# Nanobody design against a Paenibacillaceae glutaredoxin

Target, a glutaredoxin from Paenibacillaceae: MTLSAKVEVFVDGSPRCEDVVRQVKELACSKCEVIVYNLNDPISIANMANKASDYGIENFPAVTINGKLVEIDKLKNVKASHS

Starting nanobody, numbered sequentially rather than by an antibody scheme: DVQLVESGGGLVQAGGSLRLSCAASGFTFSKAAMYWGRQAPGKGREWVSGITGKTGTIAYASSVKGRFTISRDNAKNTLYLQMNNLKPEDTALYYCVKVAFERDPDGSYSFKGIYWGQGTQVTVSS

Predicted starting complex, target first:
Amino acid sequence: MTLSAKVEVFVDGSPRCEDVVRQVKELACSKCEVIVYNLNDPISIANMANKASDYGIENFPAVTINGKLVEIDKLKNVKASHS
Amino acid sequence: DVQLVESGGGLVQAGGSLRLSCAASGFTFSKAAMYWGRQAPGKGREWVSGITGKTGTIAYASSVKGRFTISRDNAKNTLYLQMNNLKPEDTALYYCVKVAFERDPDGSYSFKGIYWGQGTQVTVSS
Repeated sequence: MTLSAKVEVFVDGSPRCEDVVRQVKELACSKCEVIVYNLNDPISIANMANKASDYGIENFPAVTINGKLVEIDKLKNVKASHS
Repeated sequence: DVQLVESGGGLVQAGGSLRLSCAASGFTFSKAAMYWGRQAPGKGREWVSGITGKTGTIAYASSVKGRFTISRDNAKNTLYLQMNNLKPEDTALYYCVKVAFERDPDGSYSFKGIYWGQGTQVTVSS
């Protein structure tokens, strides 16, 4: 998988998901664009739905890199091993 | 079965007003995020306005803010769109839309799809 310029984070807006957002932003490269969508805002919800349909995302929270789904547990494992 | 039936469209002069209604059934309306979408001739579908079920949070596309008002009546399972100061560029087929995110027992959410009604035509003459 090539390095991504566009990272999209799909969350429910809960405190639990804030850690996911933080981890992604800490791991993103300096040239990566990080976009966060959540269930708190109707426009964000609509964008999430369109992206979920396009990318084939069924469950949330989720993270994609250039439209390809990435395992969130993998992100946590990488973070945990560095701490 | 999700059913969404729009009404209230028609032909109106620029500067006029229309009120759209959407009768909803087959789901718990009060908990659902509901939207108005539209599709103008030769264009893709676009979101116009939305309202969440949980908090009642409202948003509008910039092109309609200040002119359109979304509301819902949970007792009647009905979604509304009041459209004022209509412009020819508002001409479109207007859809009632349900966006289905459902909470799973483990606290995560599942995306179940986007449900569109048949639409009601709004035509604004100059």

All structures and binding changes here are computed predictions, and none is confirmed by measurement.

## CDR1 and the target helix

Round 1 makes the replacement Y35R in CDR1. The nanobody's Y35 rests on target P42, I45 and A46 and hydrogen-bonds to the P42 backbone. The variant ranks lower. It has no reliable pose, and a charged side chain probably suits this nonpolar patch poorly.

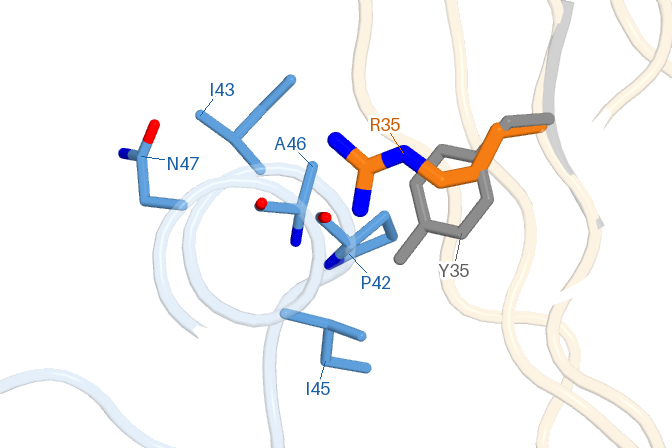
Y35R laid onto the earlier pose near target P42, I45 and A46, with the old side chain gray, the new one orange and target residues blue. In every panel, a dashed line is a polar contact in that particular model; the discussion ignores those that don't recur across predictions.

Round 2 tries Y35F, removing the hydroxyl from the same ring. This design is predicted to bind more tightly and becomes the best design so far. F35 loses the hydrogen bond but still touches all three target residues, which suggests that the bond does not repay the cost of burying a polar group.

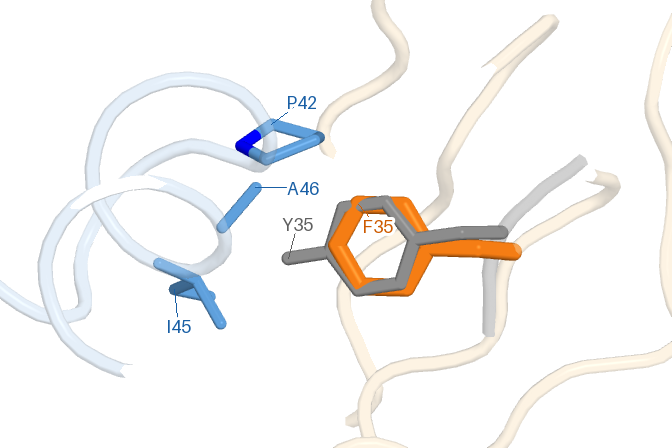
Y35F beside target P42, I45 and A46.

## CDR3 and the target loop around N59

Round 3 combines F101L, Y109K and F111Y in CDR3. F101 touches target L39, I45, M48, A49 and F60. Y109 touches target D12, L39 and F60, and F111 touches target A49, A52, S53 and F60. Their backbones also hydrogen-bond to the target's, 109 to F60 and 111 to E58.

The design ranks far higher, and all three replacements are carried forward. Both backbone bonds survive. L101 keeps target I45 and F60, K109 lies against D12, and Y111 meets M48, A52, E58 and F60. Framework W47 gains a hydrogen bond to target N50, while binder A33, F35 and I114 lose some helix contact. The loop may be seating differently, but this round cannot credit any one replacement.

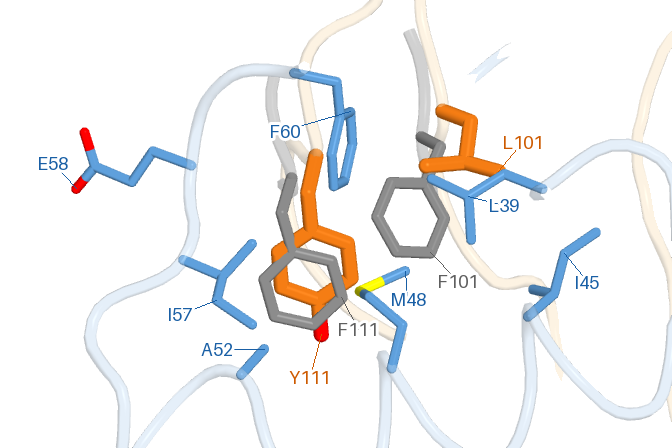
F111Y and F101L among target L39, I45, M48, A52, E58 and F60.

Round 4 pairs D104N with S110Y. D104 only grazes target N59, and S110 hydrogen-bonds to it. The pair is expected to help and joins the best design so far. N104 now supplies a hydrogen bond to N59, while Y110 lies against that residue. Removing a negative charge near target E58 may also contribute, though the two effects are not separated.

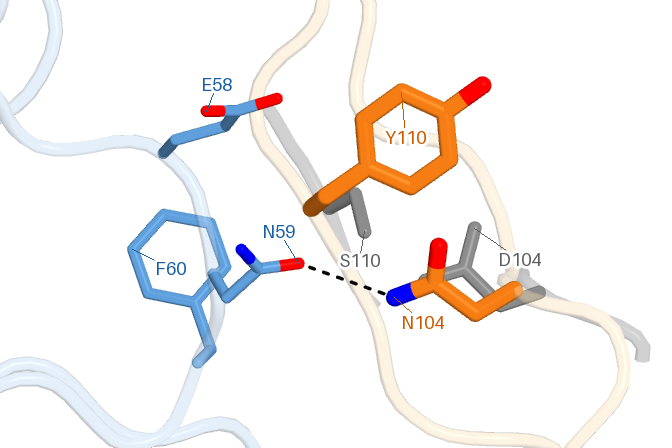
S110Y and D104N beside target E58, N59 and F60.

## The helix face and its edges

Round 5 tests F35L, V99A and Y110R. F35 covers target P42 and I45, V99 covers I45 and A49, and Y110 lies on N59. Predicted binding is much weaker, and no dependable pose emerges. Smaller side chains at 35 and 99 could leave gaps over the helix, but R110 may share the blame.

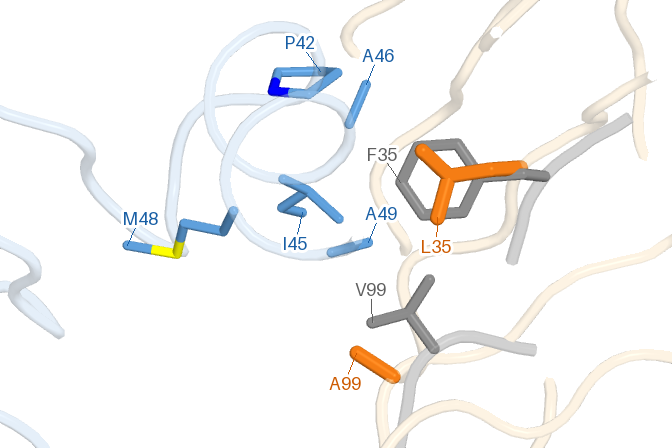
F35L and V99A near target P42, I45, A46 and A49.

Round 6 introduces G50W in CDR2, where the glycine just brushes target P42. The variant ranks far lower. The model cannot place it with confidence, plausibly because there is no room for tryptophan so close to the helix.

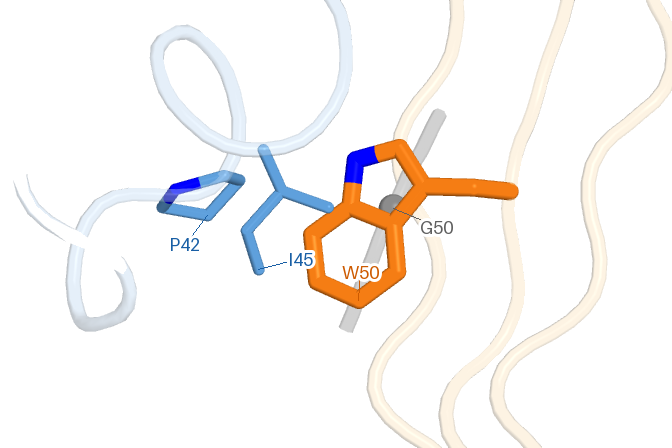
G50W near target P42 and I45.

Round 7 combines F35Y with I114Y. F35 sits on target P42 and I45, while I114 in CDR3 hardly reaches A49. Together they are expected to hurt badly, and the pose is uncertain. The restored hydroxyl undoes round 2, and a large ring at 114 may add crowding.

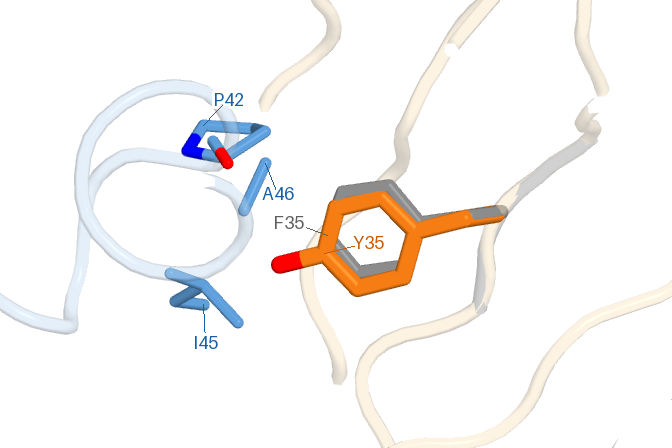
F35Y laid onto the earlier pose beside target P42, I45 and A46.

## CDR3 backbone pairing and the CDR2 rim

Round 8 restores three starting residues with K109Y, Y110S and Y111F. K109 bonds to the target's F60 backbone, and Y110 touches N59. Y111 touches target M48, A52 and F60 and bonds to the E58 backbone. The design ranks far lower.

Both backbone bonds remain, Y109 regains target D12 and L39, S110 bonds to N59, and F111 shifts toward A49 and S53. Despite further gains elsewhere, binder W47 loses its bond to target N50 and L101 leaves I45. How the loop sits seems to matter more than how much it touches.

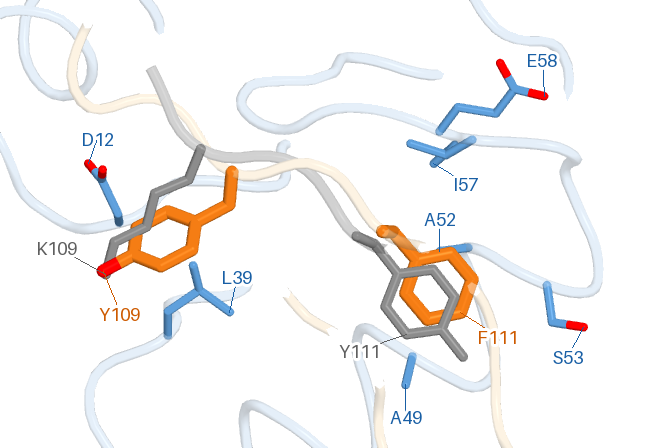
Y111F and K109Y among target D12, L39, A49, A52, S53 and E58.

Round 9 makes T52G and Y110V. The nanobody's T52, in CDR2, touches target P42, and Y110 touches N59. The pair is predicted to bind much more weakly, with no trustworthy pose. Both replacements shrink a contacting side chain, so lost packing at either site is a likely cause.

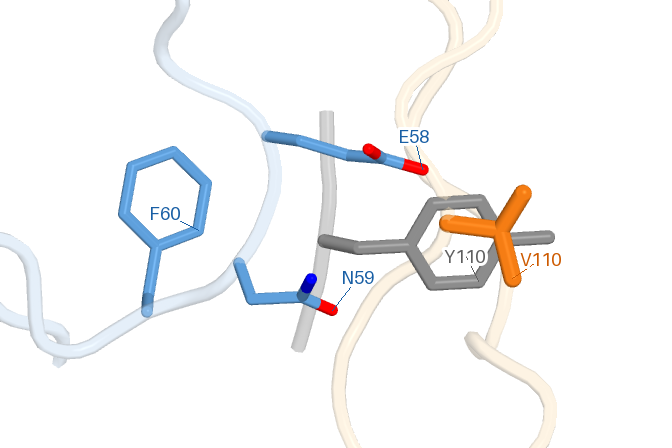
Y110V laid onto the earlier pose beside target E58, N59 and F60.

Round 10 changes only the ring lying on target N59, with Y110H. It ranks far lower. Yet H110 hydrogen-bonds to target N59 and the E58 backbone and also rests against E58. These contacts do not explain the loss, although the single replacement shows that tyrosine is favored over histidine here.

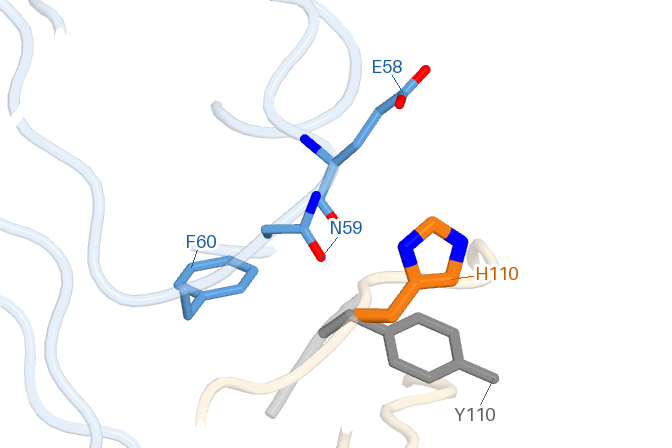
Y110H beside target E58, N59 and F60.

Round 11 combines F35M, V99I and Y110H, at positions touching target P42 and I45, I45 and A49, and N59, respectively. A large drop in binding is predicted, and the complex has no reliable pose. H110 could account for this alone, so little can be concluded about M35 or I99.

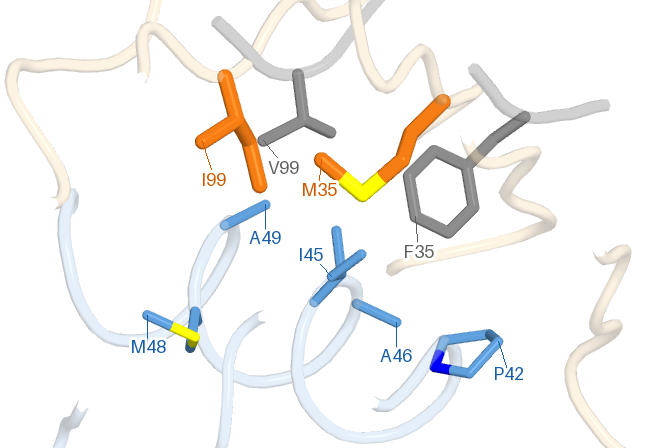
F35M and V99I near target P42, I45, A46 and A49.

Round 12 tries K109L, where the lysine's steady contact is its backbone bond to target F60. The ranking is essentially unchanged, and K109 stays. L109 keeps the bond and touches target L39 and F60, while binder L101 reaches M48 and R103 forms a salt bridge with D12. The backbone, common to both residues, probably does the main work at 109.

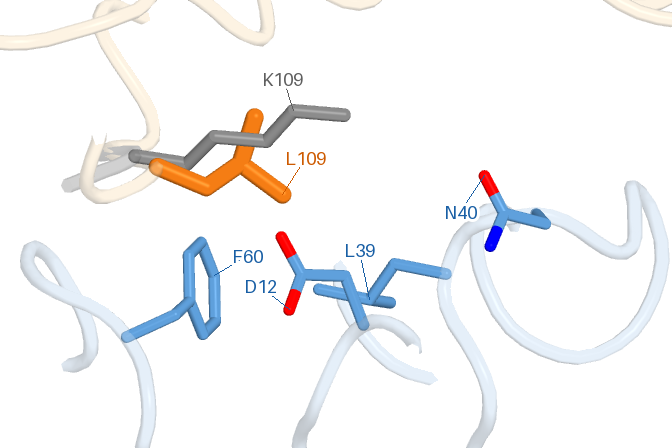
K109L among target D12, L39, N40 and F60.

Round 13 pairs T57V with Y111V. T57 in CDR2 touches target P42, and Y111 spans target M48, A52 and F60 while bonding to the E58 backbone. The variant ranks far lower and cannot be placed reliably. Valine is probably too short to replace the ring, though the CDR2 change may also cost something.

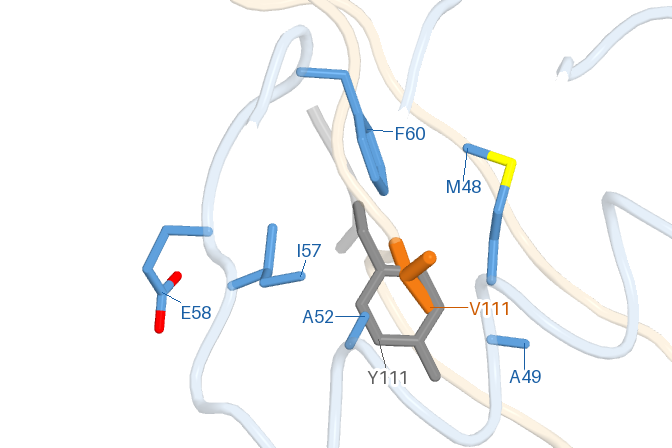
Y111V near target M48, A52, E58 and F60.

Round 14 makes N104D, Y110S and Y111F. N104 and Y110 both engage target N59, and Y111 lies on M48, A52 and F60. The set is expected to hurt greatly. D104 has no steady contact, S110 bonds to N59, and F111 keeps much the same neighbors as the tyrosine. Binder W47 again loses target N50, as in round 8, hinting that this bond depends on Y111.

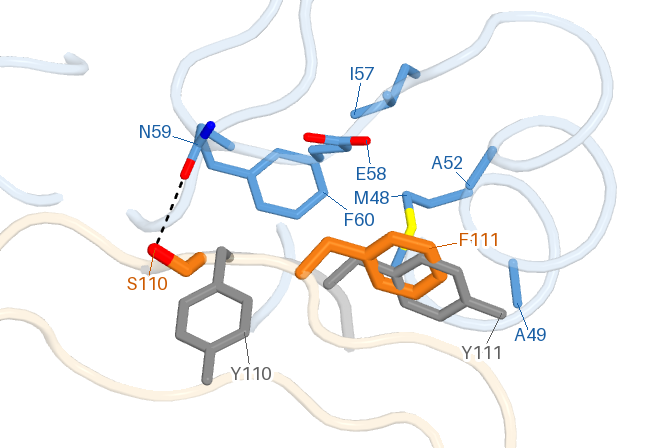
Y111F and Y110S among target M48, A52, E58, N59 and F60.

Round 15 tests T52D and N104L. T52 touches target P42, and N104 hydrogen-bonds to N59. The design is predicted to bind far more weakly. D52 barely reaches the proline, and L104, whose side chain cannot hydrogen-bond, loses steady contact with the target. Either loss could be responsible.

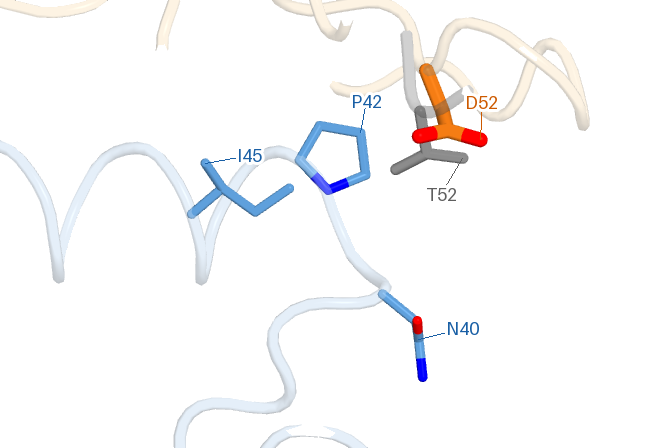
T52D near target N40, P42 and I45.

Round 16 makes the single replacement T57I, at another nanobody threonine touching target P42. It ranks far lower. The isoleucine still touches P42, so the contacts give no explanation. Its extra bulk or missing hydroxyl may disturb CDR2.

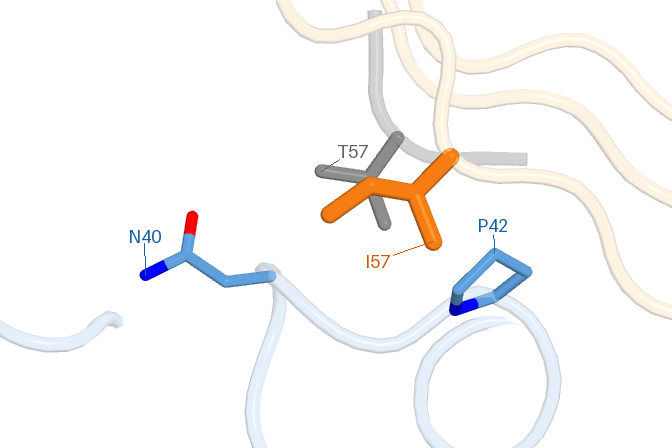
T57I beside target N40 and P42.

## The pocket and loops around target F60

Round 17 isolates Y111F, removing the hydroxyl from the ring that meets target M48, A52 and F60. Predicted binding falls sharply, and the pose becomes uncertain. The hydroxyl therefore appears important, although no hydrogen-bond partner is identified for it. This replacement could by itself explain rounds 8 and 14.

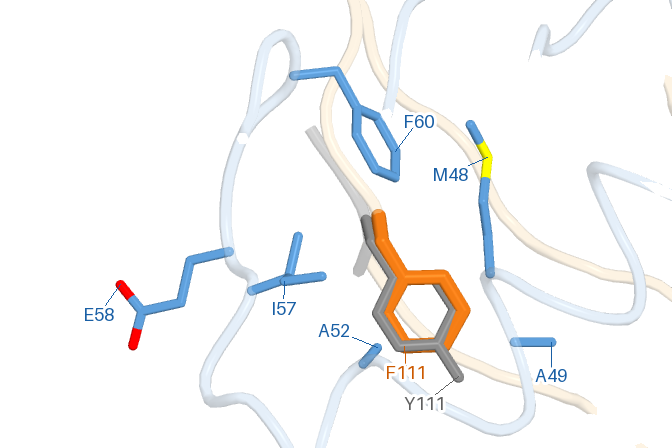
Y111F near target M48, A52, E58 and F60.

Round 18 combines A33D, T52Q and K109R. A33 in CDR1 grazes target I45, T52 touches P42, and K109 bonds to the F60 backbone. The variant ranks about level with the best design so far and is not carried forward. D33 touches target I45, Q52 reaches N40 as well as P42, and R109 meets D12 while keeping the backbone bond. These positions seem to tolerate polar side chains, unless gains and losses cancel.

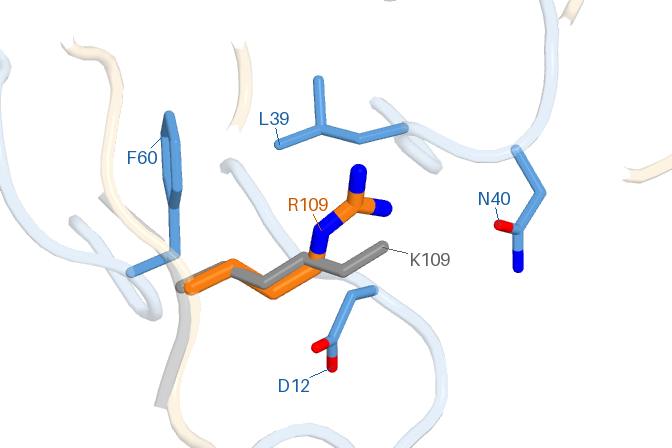
K109R among target D12, L39, N40 and F60.

Round 19 makes I51L, L101Y and S108D. The nanobody's I51 has no steady target contact, L101 sits between target I45 and F60, and S108 just brushes F60. The combination ranks far lower and yields no dependable pose. Tyrosine may be too large or polar for the site at 101, but the other replacements are not tested separately.

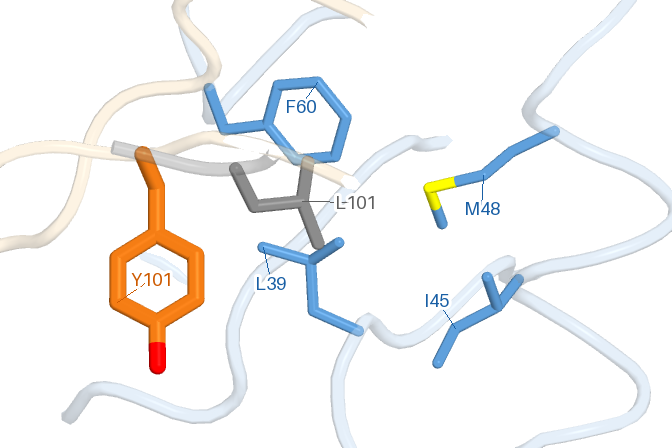
L101Y among target L39, I45, M48 and F60.

## The resulting interface

The best design overall comes from round 4 and carries Y35F, F101L, D104N, Y109K, S110Y and F111Y. It ranks far higher than the start, and its interface is predicted with confidence.

Its sequence: DVQLVESGGGLVQAGGSLRLSCAASGFTFSKAAMFWGRQAPGKGREWVSGITGKTGTIAYASSVKGRFTISRDNAKNTLYLQMNNLKPEDTALYYCVKVALERNPDGSKYYKGIYWGQGTQVTVSS

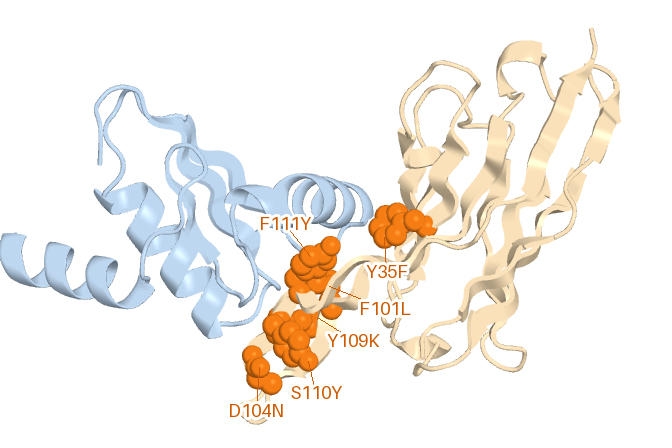
The whole final complex, with the target pale blue, the nanobody pale orange and side chains that differ from the start as orange spheres.

## What this target wants from a binder

The predictions favor close, mostly nonpolar packing on the target helix from P42 to A49. The nanobody supplies it with F35, V99 and L101, and W47 adds contact with target A46 and a hydrogen bond to N50. Phenylalanine is preferred to tyrosine or arginine at 35. Binder T52, T57 and A59 surround target P42, where tryptophan at 50 and isoleucine at 57 are best avoided.

Along target E58 to F60, the predictions favor backbone hydrogen bonds from binder positions 109 and 111. The side chain at 109 can vary, with lysine and leucine ranking alike. Position 111 needs tyrosine, hydroxyl included, against target M48, A52 and F60. Target N59 is best served by N104 together with Y110, and histidine is a poor substitute at 110. Extra contacts alone are no reason to expect tighter binding.